Design review of a minibinder against an ACT domain-containing protein

The target is an ACT domain-containing protein from Fictibacillus.

Target sequence, possibly a single domain of the protein: MFNYRLREQFLFAASDETIACMFSALADKGGNITAFEQTRAAGNRTFLNTVRLVSGKAEGENSDDLRTLKKILKKLGVYYKQKTVIQFIFTPGVAGQISAVYNLLWCRMTINAVYIGEDNILYMDVSNIEKAQRILSNPNSKPCHKNAE

Starting minibinder, 93 residues: SVEEKSRQALADLLVVLETFAAYDDGKDEDVIEFSNSGFLPENGSIALVKKALRKEYSELGNYGITIDEEKGTIRIEKKSLAAMIERLRELLK

Predicted structure:
């Protein structure tokens, strides 16, 4: 059984300049973000990055955090998807916790992304949040198995 | 060249489509709509995508993509998303 929270991820595509403008606007309005991942497609033939962002503080977001981010993204013309993701609350100094949660989920759903935010907190974007919650809340959940020969 | 800029604009379109294709968020919309500022940088205008769809990439029009120059938007049917992504990857490799 693992301690976790559900958080709101914002997924979008944006240029370097648009992302810089977003950060400036967040700073001006005191908007909190606690996790951010930016990747660029292989071959580097595009001006766009894929961004995953979690609003609010590590402890949680409020309606002001969500509203502020949505307003900024809308003003910048950014089309985004808001999706619930898993925030893992690990015990400090205990080894193997990432491996343990990963081995509960990888054979049972798609793990779309894994990233780290503020305070080394882990976030997972998974294909089935309800199933993930059942697995993580059950202390008897079996770890995944390697493929049979 | 104009062809290189058209390929760049379509590569940007591909990133947008790939970003959202993995997330089936239900049935709330049959169409994804993009603004020029949202996914086509200033130099990768909607005009370049439209030109590409009329010329060397005209087959991509068969996937239900439409361009509204008045609004400055591009729309695509969600049902065609996977097929268009696959075809774009092949054309742009």
């Amino acid at each position: 059984m693992f301690n976790y929270r559900l958080r709101e991820q914002f997924l979008f595509a944006a240029s370097d300049e648009t992302i810089a403008c977003m950060f400036s606007a967040l700073a001006d309005k005191g908007g909190n973000i606690t996790a951010f991942e930016q990747t660029r497609a292989a071959g580097n033939r595009t001006f766009l990055n894929t961004v995953r962002l979690v609003s609010g503080k590590a402890e949680g977001e409020n309606s002001d955090d969500l509203r502020t981010l949505k307003k900024i993204l809308k003003k910048l013309g950014v089309y985004y998807k808001q999706k619930t993701v898993i925030q893992f609350i690990f015990t400090p100094g205990v080894a193997g916790q990432i491996s343990a949660v990963y081995n509960l989920l990888w054979c049972r759903m798609t793990i779309n992304a894994v990233y780290i935010g503020e305070d080394n907190i882990l976030y997972m974007d998974v294909s089935n949040i309800e199933k993930a919650q059942r697995i993580l809340s059950n202390p008897n959940s079996k770890p995944c198995h390697k493929n049979a020969e | 060249s104009v062809e290189e800029k058209s390929r760049q604009a379509l590569a940007d379109l591909l990133v947008v489509l790939e970003t959202f294709a993995a997330y089936d968020d239900g049935k709330d919309e049959d169409v994804i709509e993009f603004s020029n500022s949202g996914f086509l940088p200033e130099n990768g205008s909607i005009a370049l995508v439209k030109k590409a769809l009329r010329k060397e990439y005209s087959e991509l029009g068969n996937y239900g993509i439409t361009i509204d120059e008045e609004k400055g938007t591009i729309r695509i049917e969600k049902k065609s998303l996977a097929a268009m992504i696959e075809r774009l990857r092949e054309l742009l490799k």

All structures and binding outcomes described here are computed predictions, and none has been measured.

Round 1 applies I32L+F34Y+F39M to the starting design, and the variant is predicted to bind more weakly. Beforehand, binder Ile32 and Phe34 both rest against target Tyr79, while Phe39, in a binder loop, only grazes target Leu48. The variant cannot be placed reliably on the target, so its contacts are unknown. Disturbed packing around Tyr79 is a possible cause, but no single swap can be blamed. The start remains the working design.

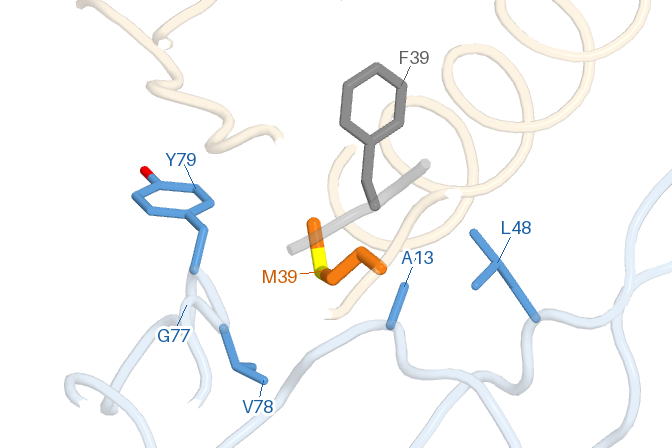
The F39M swap near target Leu48, Gly77 and Tyr79, with the old side chain in gray, the new one in orange and target residues in blue. Throughout, dashed lines are the polar contacts of just the one model drawn; only those that persist from model to model count as bonds in the text.

Round 2 tries R7V+F20W+F39L, and predicted affinity decreases. In the binder's first helix, Arg7 sits near the like charge of target Arg45, and Phe20 lies against target Leu11, Phe12, Tyr79 and Lys81. Tryptophan may be too large for that site, outweighing any relief from removing the charge. With no dependable pose and Phe39 changed as well, this is only a guess. The swaps are dropped.

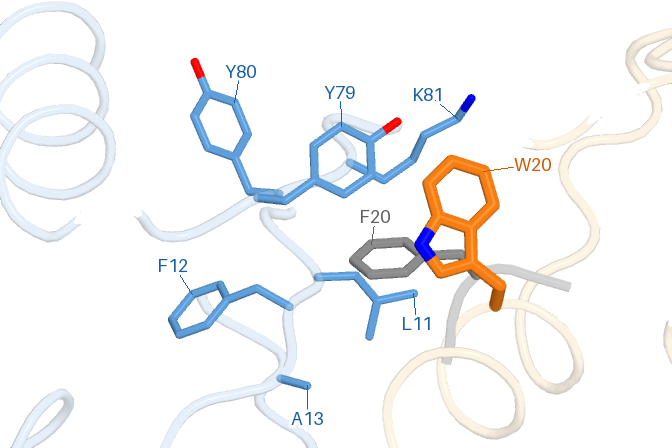
The F20W swap among target Leu11, Phe12, Tyr79 and Lys81.

Round 3 makes G44R, which leaves predicted affinity about the same. Gly44, in the binder's second helix, has no lasting contact, whereas arginine reaches target Phe47. Binder Glu4 also gains a salt bridge with target Arg45, but binder Gln8 loses its hydrogen bond to that residue's backbone, and binder Tyr23 comes away from target Lys83. The gains and losses may cancel, and the swap is not kept.

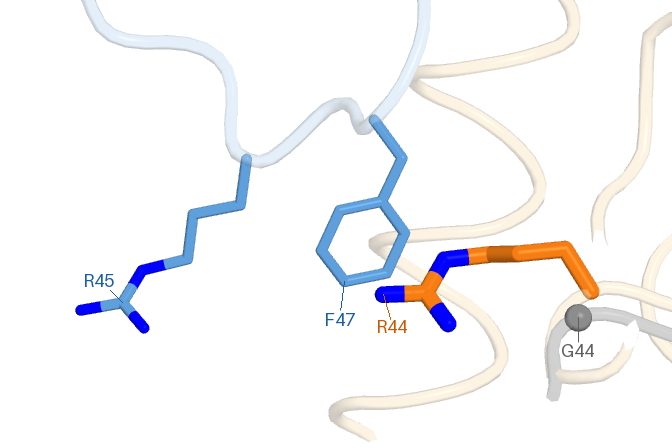
The G44R swap with target Arg45 and Phe47.

Round 4 combines Q8R+Y23D+F39Y+S80A, and the set is computed to be favorable. In a binder loop, Tyr23 simply leans on target Lys83. Asp23 instead forms salt bridges with target Arg52, Lys81 and Lys83, touches Leu11 and hydrogen-bonds to Lys81 through its own backbone. A small carboxylate suits this basic cluster, even with target Asp125 nearby. The pose shifts, and binder Asp24 gains hydrogen bonds to target Lys83 and Thr110.

Binder Tyr39 now touches target Gly77 and pairs backbones with Tyr79, Arg8 gives up the contacts of Gln8 with target Arg45 and Phe47, and binder position 80 stays off the interface. Binder Asp12 lets go of target Thr46 and Leu48, and binder Thr19 loses its hydrogen bond to target Thr50. Asp23 looks like the main gain, though this round does not isolate it. All four swaps enter the working design.

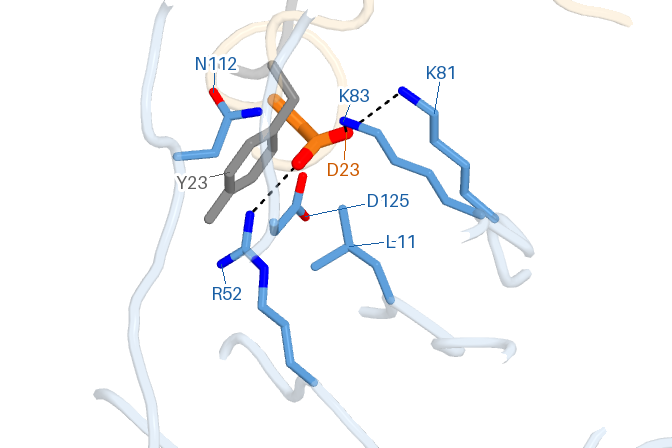
The Y23D swap with target Arg52, Lys81, Lys83 and Asp125, the old binder overlaid on the new pose.

Round 5 introduces D23Y+K27E+E42S, and predicted affinity decreases sharply. The swaps remove the carboxylate that pairs with target Arg52, Lys81 and Lys83, and shorten binder Glu42, which hydrogen-bonds to target Ser15 and touches Leu48. Binder Lys27 has no regular partner on the target. No trustworthy pose emerges, so the lost salt bridges are a suspected cause only. The working design is unchanged.

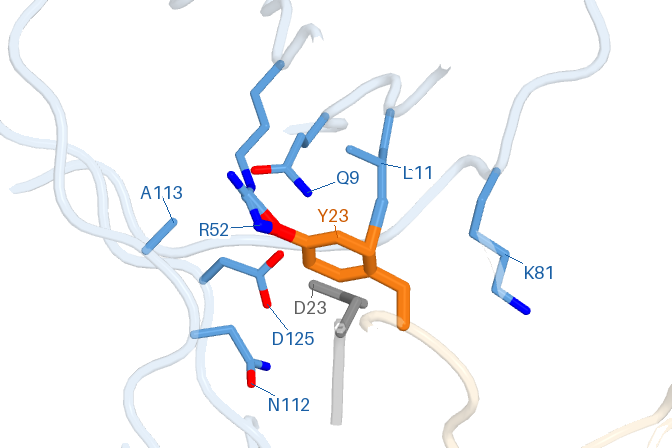
The D23Y swap beside target Leu11, Arg52, Lys81 and Asn112.

Round 6 makes D23Y alone, and this variant is predicted to bind far more weakly. Again the binder finds no convincing placement. Because the other swaps from round 4 are still present, the result shows that the working design depends on Asp23, probably because a neutral, bulky ring cannot pair with the target's positive charges as aspartate does. Asp23 stays.

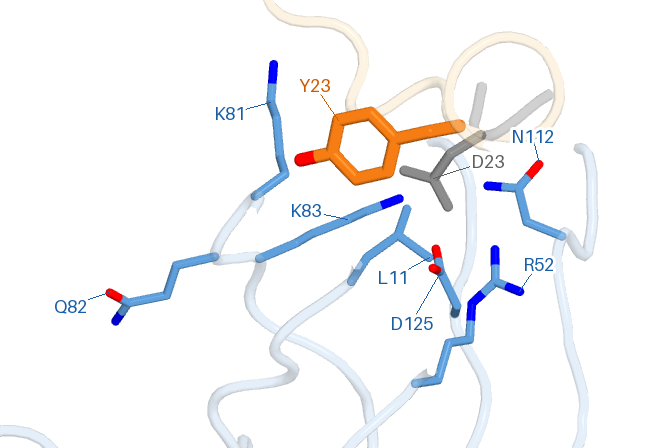
The D23Y swap with target Arg52, Lys81, Gln82 and Lys83.

Round 7 brings in K50R, and the design is predicted to bind more tightly. Lys50, in the binder's second helix, makes no persistent contact, but Arg50 lies against target Tyr79. A flat guanidinium group is well suited to an aromatic ring, which may explain the gain. The pose also moves, restoring the contacts of binder Asp12 with target Thr46 and Leu48 and adding a hydrogen bond from binder Asp23 to target Asn112. The swap is carried forward.

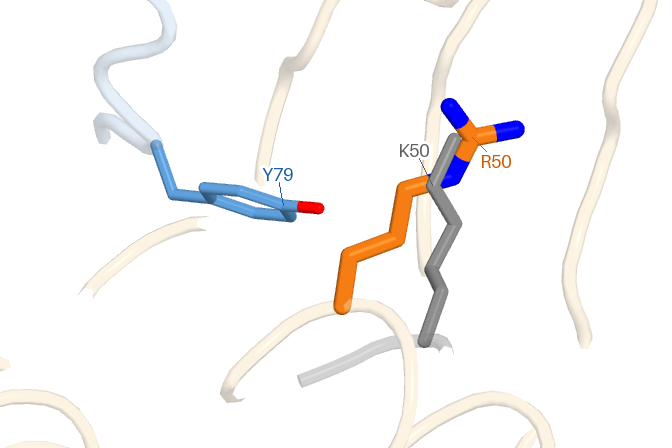
The K50R swap beside target Tyr79, with the old binder superposed on the new pose.

Round 8 tests T73V, which is computed to be unfavorable. Neither side chain contacts the target from this site in the binder's third strand, so the effect is presumably indirect. In the altered pose, binder Ser35 and Pro41 pick up contacts with target Tyr79 and Leu48, respectively. However, binder Asp12 leaves target Thr46 and Leu48, and binder Asp30 loses a salt bridge with target Lys81. Thr73 is retained.

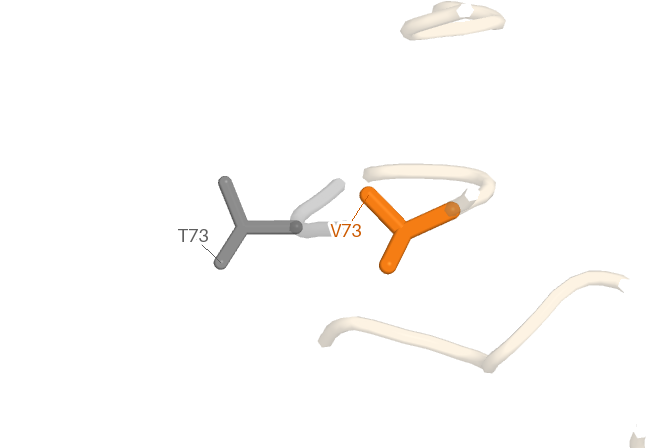
The T73V swap, with the old binder overlaid on the new pose and no target residue near enough to draw.

In round 9, F34L gives a variant predicted to bind more weakly. Like the phenylalanine it replaces, binder Leu34 touches target Tyr79, and it also reaches Lys81. The binder resettles, bringing its Phe20 onto target Phe12 and its Ser35 onto target Tyr80. Meanwhile binder Ile32 leaves Tyr79, and binder Asp30 and Glu33 lose their salt bridges with target Lys81 and Lys74. The phenyl ring may hold this stretch in register, and the working design keeps it.

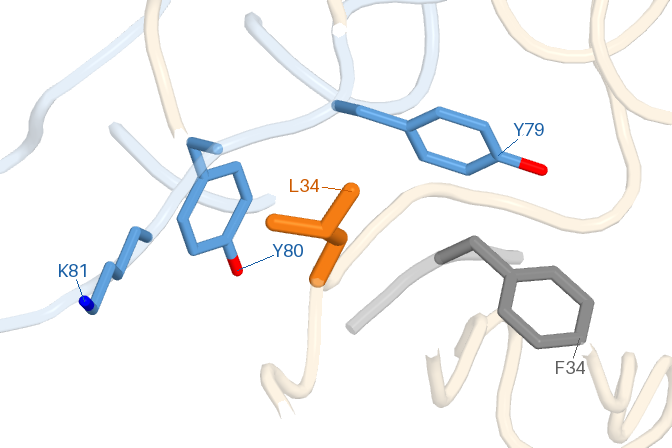
The F34L swap with target Tyr79, Tyr80 and Lys81, the old binder placed on the new pose.

Round 10 makes G26Y, and predicted affinity decreases steeply. Gly26 only brushes target Ser127, but it shares a binder loop with Asp23 and Asp24. Glycine allows backbone shapes that other residues resist, so tyrosine may distort the loop or simply lack room. The variant has no reliable pose with which to check either idea, and it is discarded.

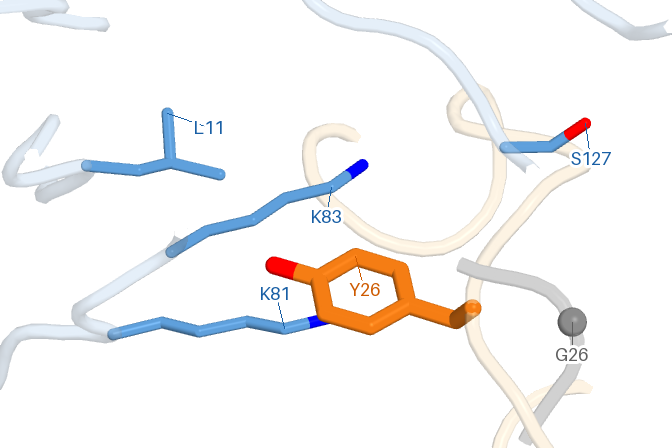
The G26Y swap near target Leu11, Lys81, Lys83 and Ser127, with the variant overlaid on the earlier pose.

Round 11 tries R8F, computed to be strongly unfavorable. Arg8, in the binder's first helix, has no stable contact at this stage, while Phe8 settles against target Arg45. The pose changes, and binder Asp23, Asp30 and Glu33 lose their respective polar links to target Asn112, Lys81 and Lys74. The new contact may draw the binder out of position, although these losses do not clearly explain so large a drop. Arg8 remains.

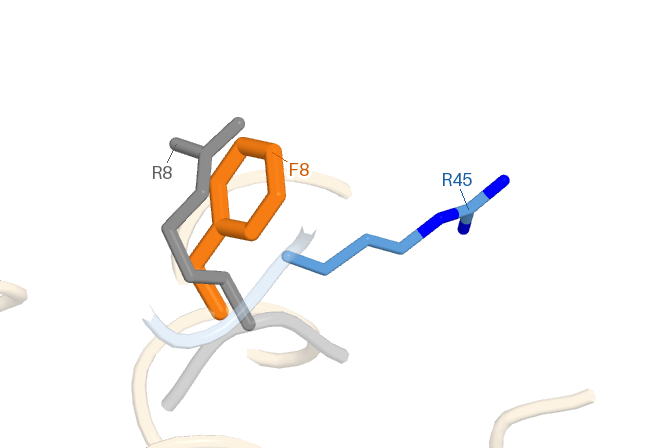
The R8F swap next to target Arg45.

Round 12 groups Y39P+G44R+S45E, and predicted affinity increases. By now binder Tyr39 has no consistent contact with the target, and neither do positions 44 and 45 or any of the replacements. The only contact change is the loss of the hydrogen bond between binder Asp23 and target Asn112, which does not explain a gain. Proline might stiffen the loop, and arginine and glutamate favor a helix more than glycine and serine do. The swaps join the working design together, with none singled out.

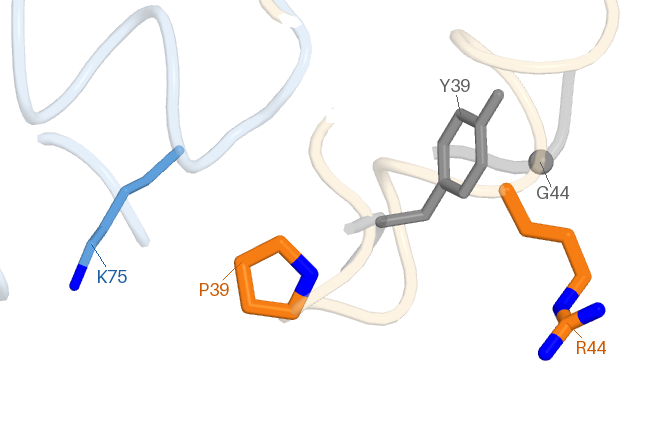
The Y39P and G44R swaps with target Lys75, the old binder superposed on the new pose.

Round 13 applies D23Y+S35A+P39I+E42P, and the result is predicted to bind much more weakly. Binder Tyr23 fits against target Leu11, Lys81, Lys83 and Asn112, but the salt bridges of Asp23 vanish. Binder Ala35 touches target Lys74 as serine does, while Ile39 and Pro42 hold no contact. Binder Asp24 loses its backbone hydrogen bond to Lys83, and binder Phe20 leaves Leu11. New packing by binder Thr19, Asp30 and Glu45 apparently cannot compensate, and the set is rejected.

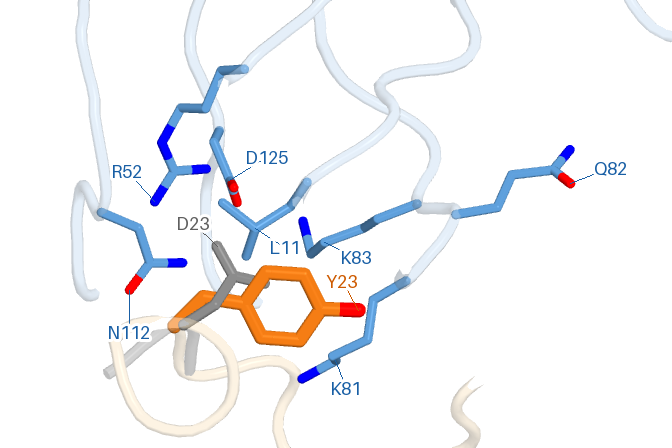
The D23Y swap among target Leu11, Arg52, Lys81, Lys83 and Asn112.

Round 14 puts D23Y by itself into the working design, and predicted affinity decreases greatly. The ring makes the same packing contacts as in round 13 and hydrogen-bonds to target Lys81, while binder Asp30 and Leu40 gain packing against target Lys81 and Lys75. Even so, the salt bridges at position 23 are gone, as is the backbone bond from binder Asp24 to target Lys83. Since tyrosine can be accommodated here, charge seems to be what it lacks. Asp23 is kept.

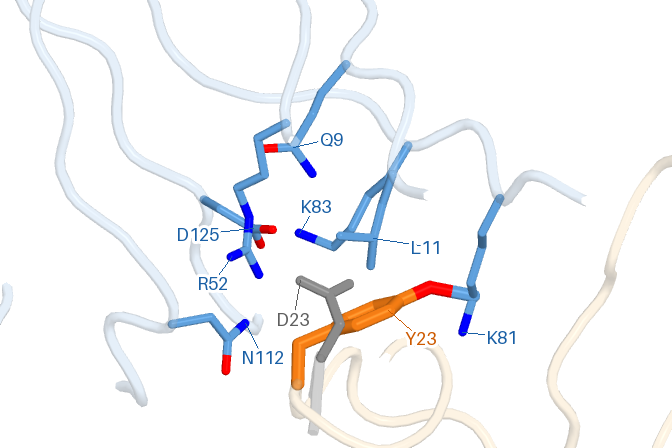
The D23Y swap with target Gln9, Arg52, Lys81, Lys83 and Asp125.

Round 15 makes Y57L, and the swap is computed to be favorable. Neither tyrosine nor leucine engages the target from this position in the binder's second helix, and no contacts change elsewhere, so the interface offers no explanation. Leucine may suit the helix or the binder's internal packing better. It becomes part of the working design.

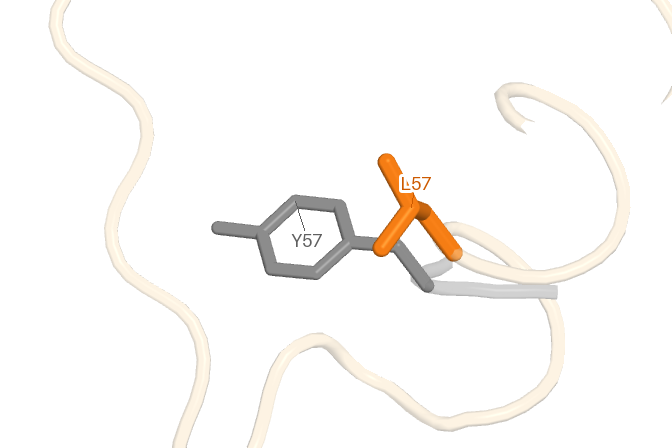
The Y57L swap, with no target residue close enough to appear.

Round 16 tests E33Q, and predicted affinity is essentially unchanged. Glu33, in the binder's first strand, forms a salt bridge with target Lys74 and meets target Tyr80 through packing, backbone pairing and a further hydrogen bond. Gln33 keeps only the packing and backbone pairing, which suggests that the charge adds little here. The working design retains Glu33.

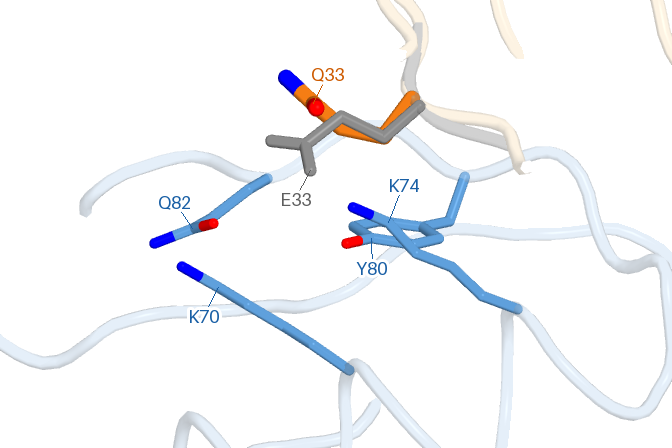
The E33Q swap near target Lys70, Lys74, Tyr80 and Gln82.

The best design overall is the one from round 15, carrying Q8R+Y23D+F39P+G44R+S45E+K50R+Y57L+S80A. It is predicted to bind far more tightly than the start, and its interface is modelled with confidence.

Final sequence: SVEEKSRRALADLLVVLETFAADDDGKDEDVIEFSNSGPLPENREIALVRKALRKELSELGNYGITIDEEKGTIRIEKKALAAMIERLRELLK

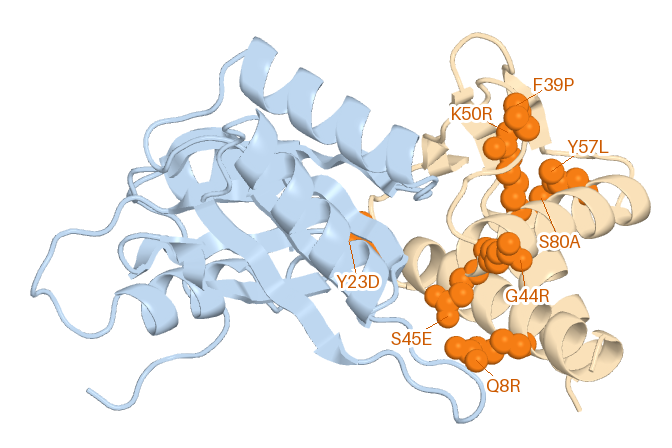
The whole final complex, with the target in pale blue, the binder in pale orange and side chains that differ from the start as orange spheres.

Above all, the predictions favor an acidic binder loop facing target Arg52, Lys81 and Lys83. Aspartate at binder position 23 has the strongest support, since tyrosine there is heavily penalized even as a lone swap. Binder Asp24 adds hydrogen bonds, and Asp25 and Asp30 pair with Lys81, though none of these is tested directly. At binder position 33, where the backbone pairs with target Tyr80, glutamate and glutamine serve about equally.

The predictions also favor surrounding target Tyr79 with hydrophobic or flat side chains: binder Phe20, Ile32, Phe34, Arg50 and Leu53. Single swaps support phenylalanine over leucine at 34 and arginine over lysine at 50. The binder's first helix covers the target loop from Arg45 to Leu48 with Arg8, Ala11, Asp12 and Val15. In the binder, the modelled results argue against tyrosine in place of Gly26, phenylalanine at 8 and valine at 73, and they favor Leu57 and the combination of Pro39, Arg44 and Glu45. Positions outside the interface therefore deserve attention, and a new packing contact does not by itself mean higher predicted affinity.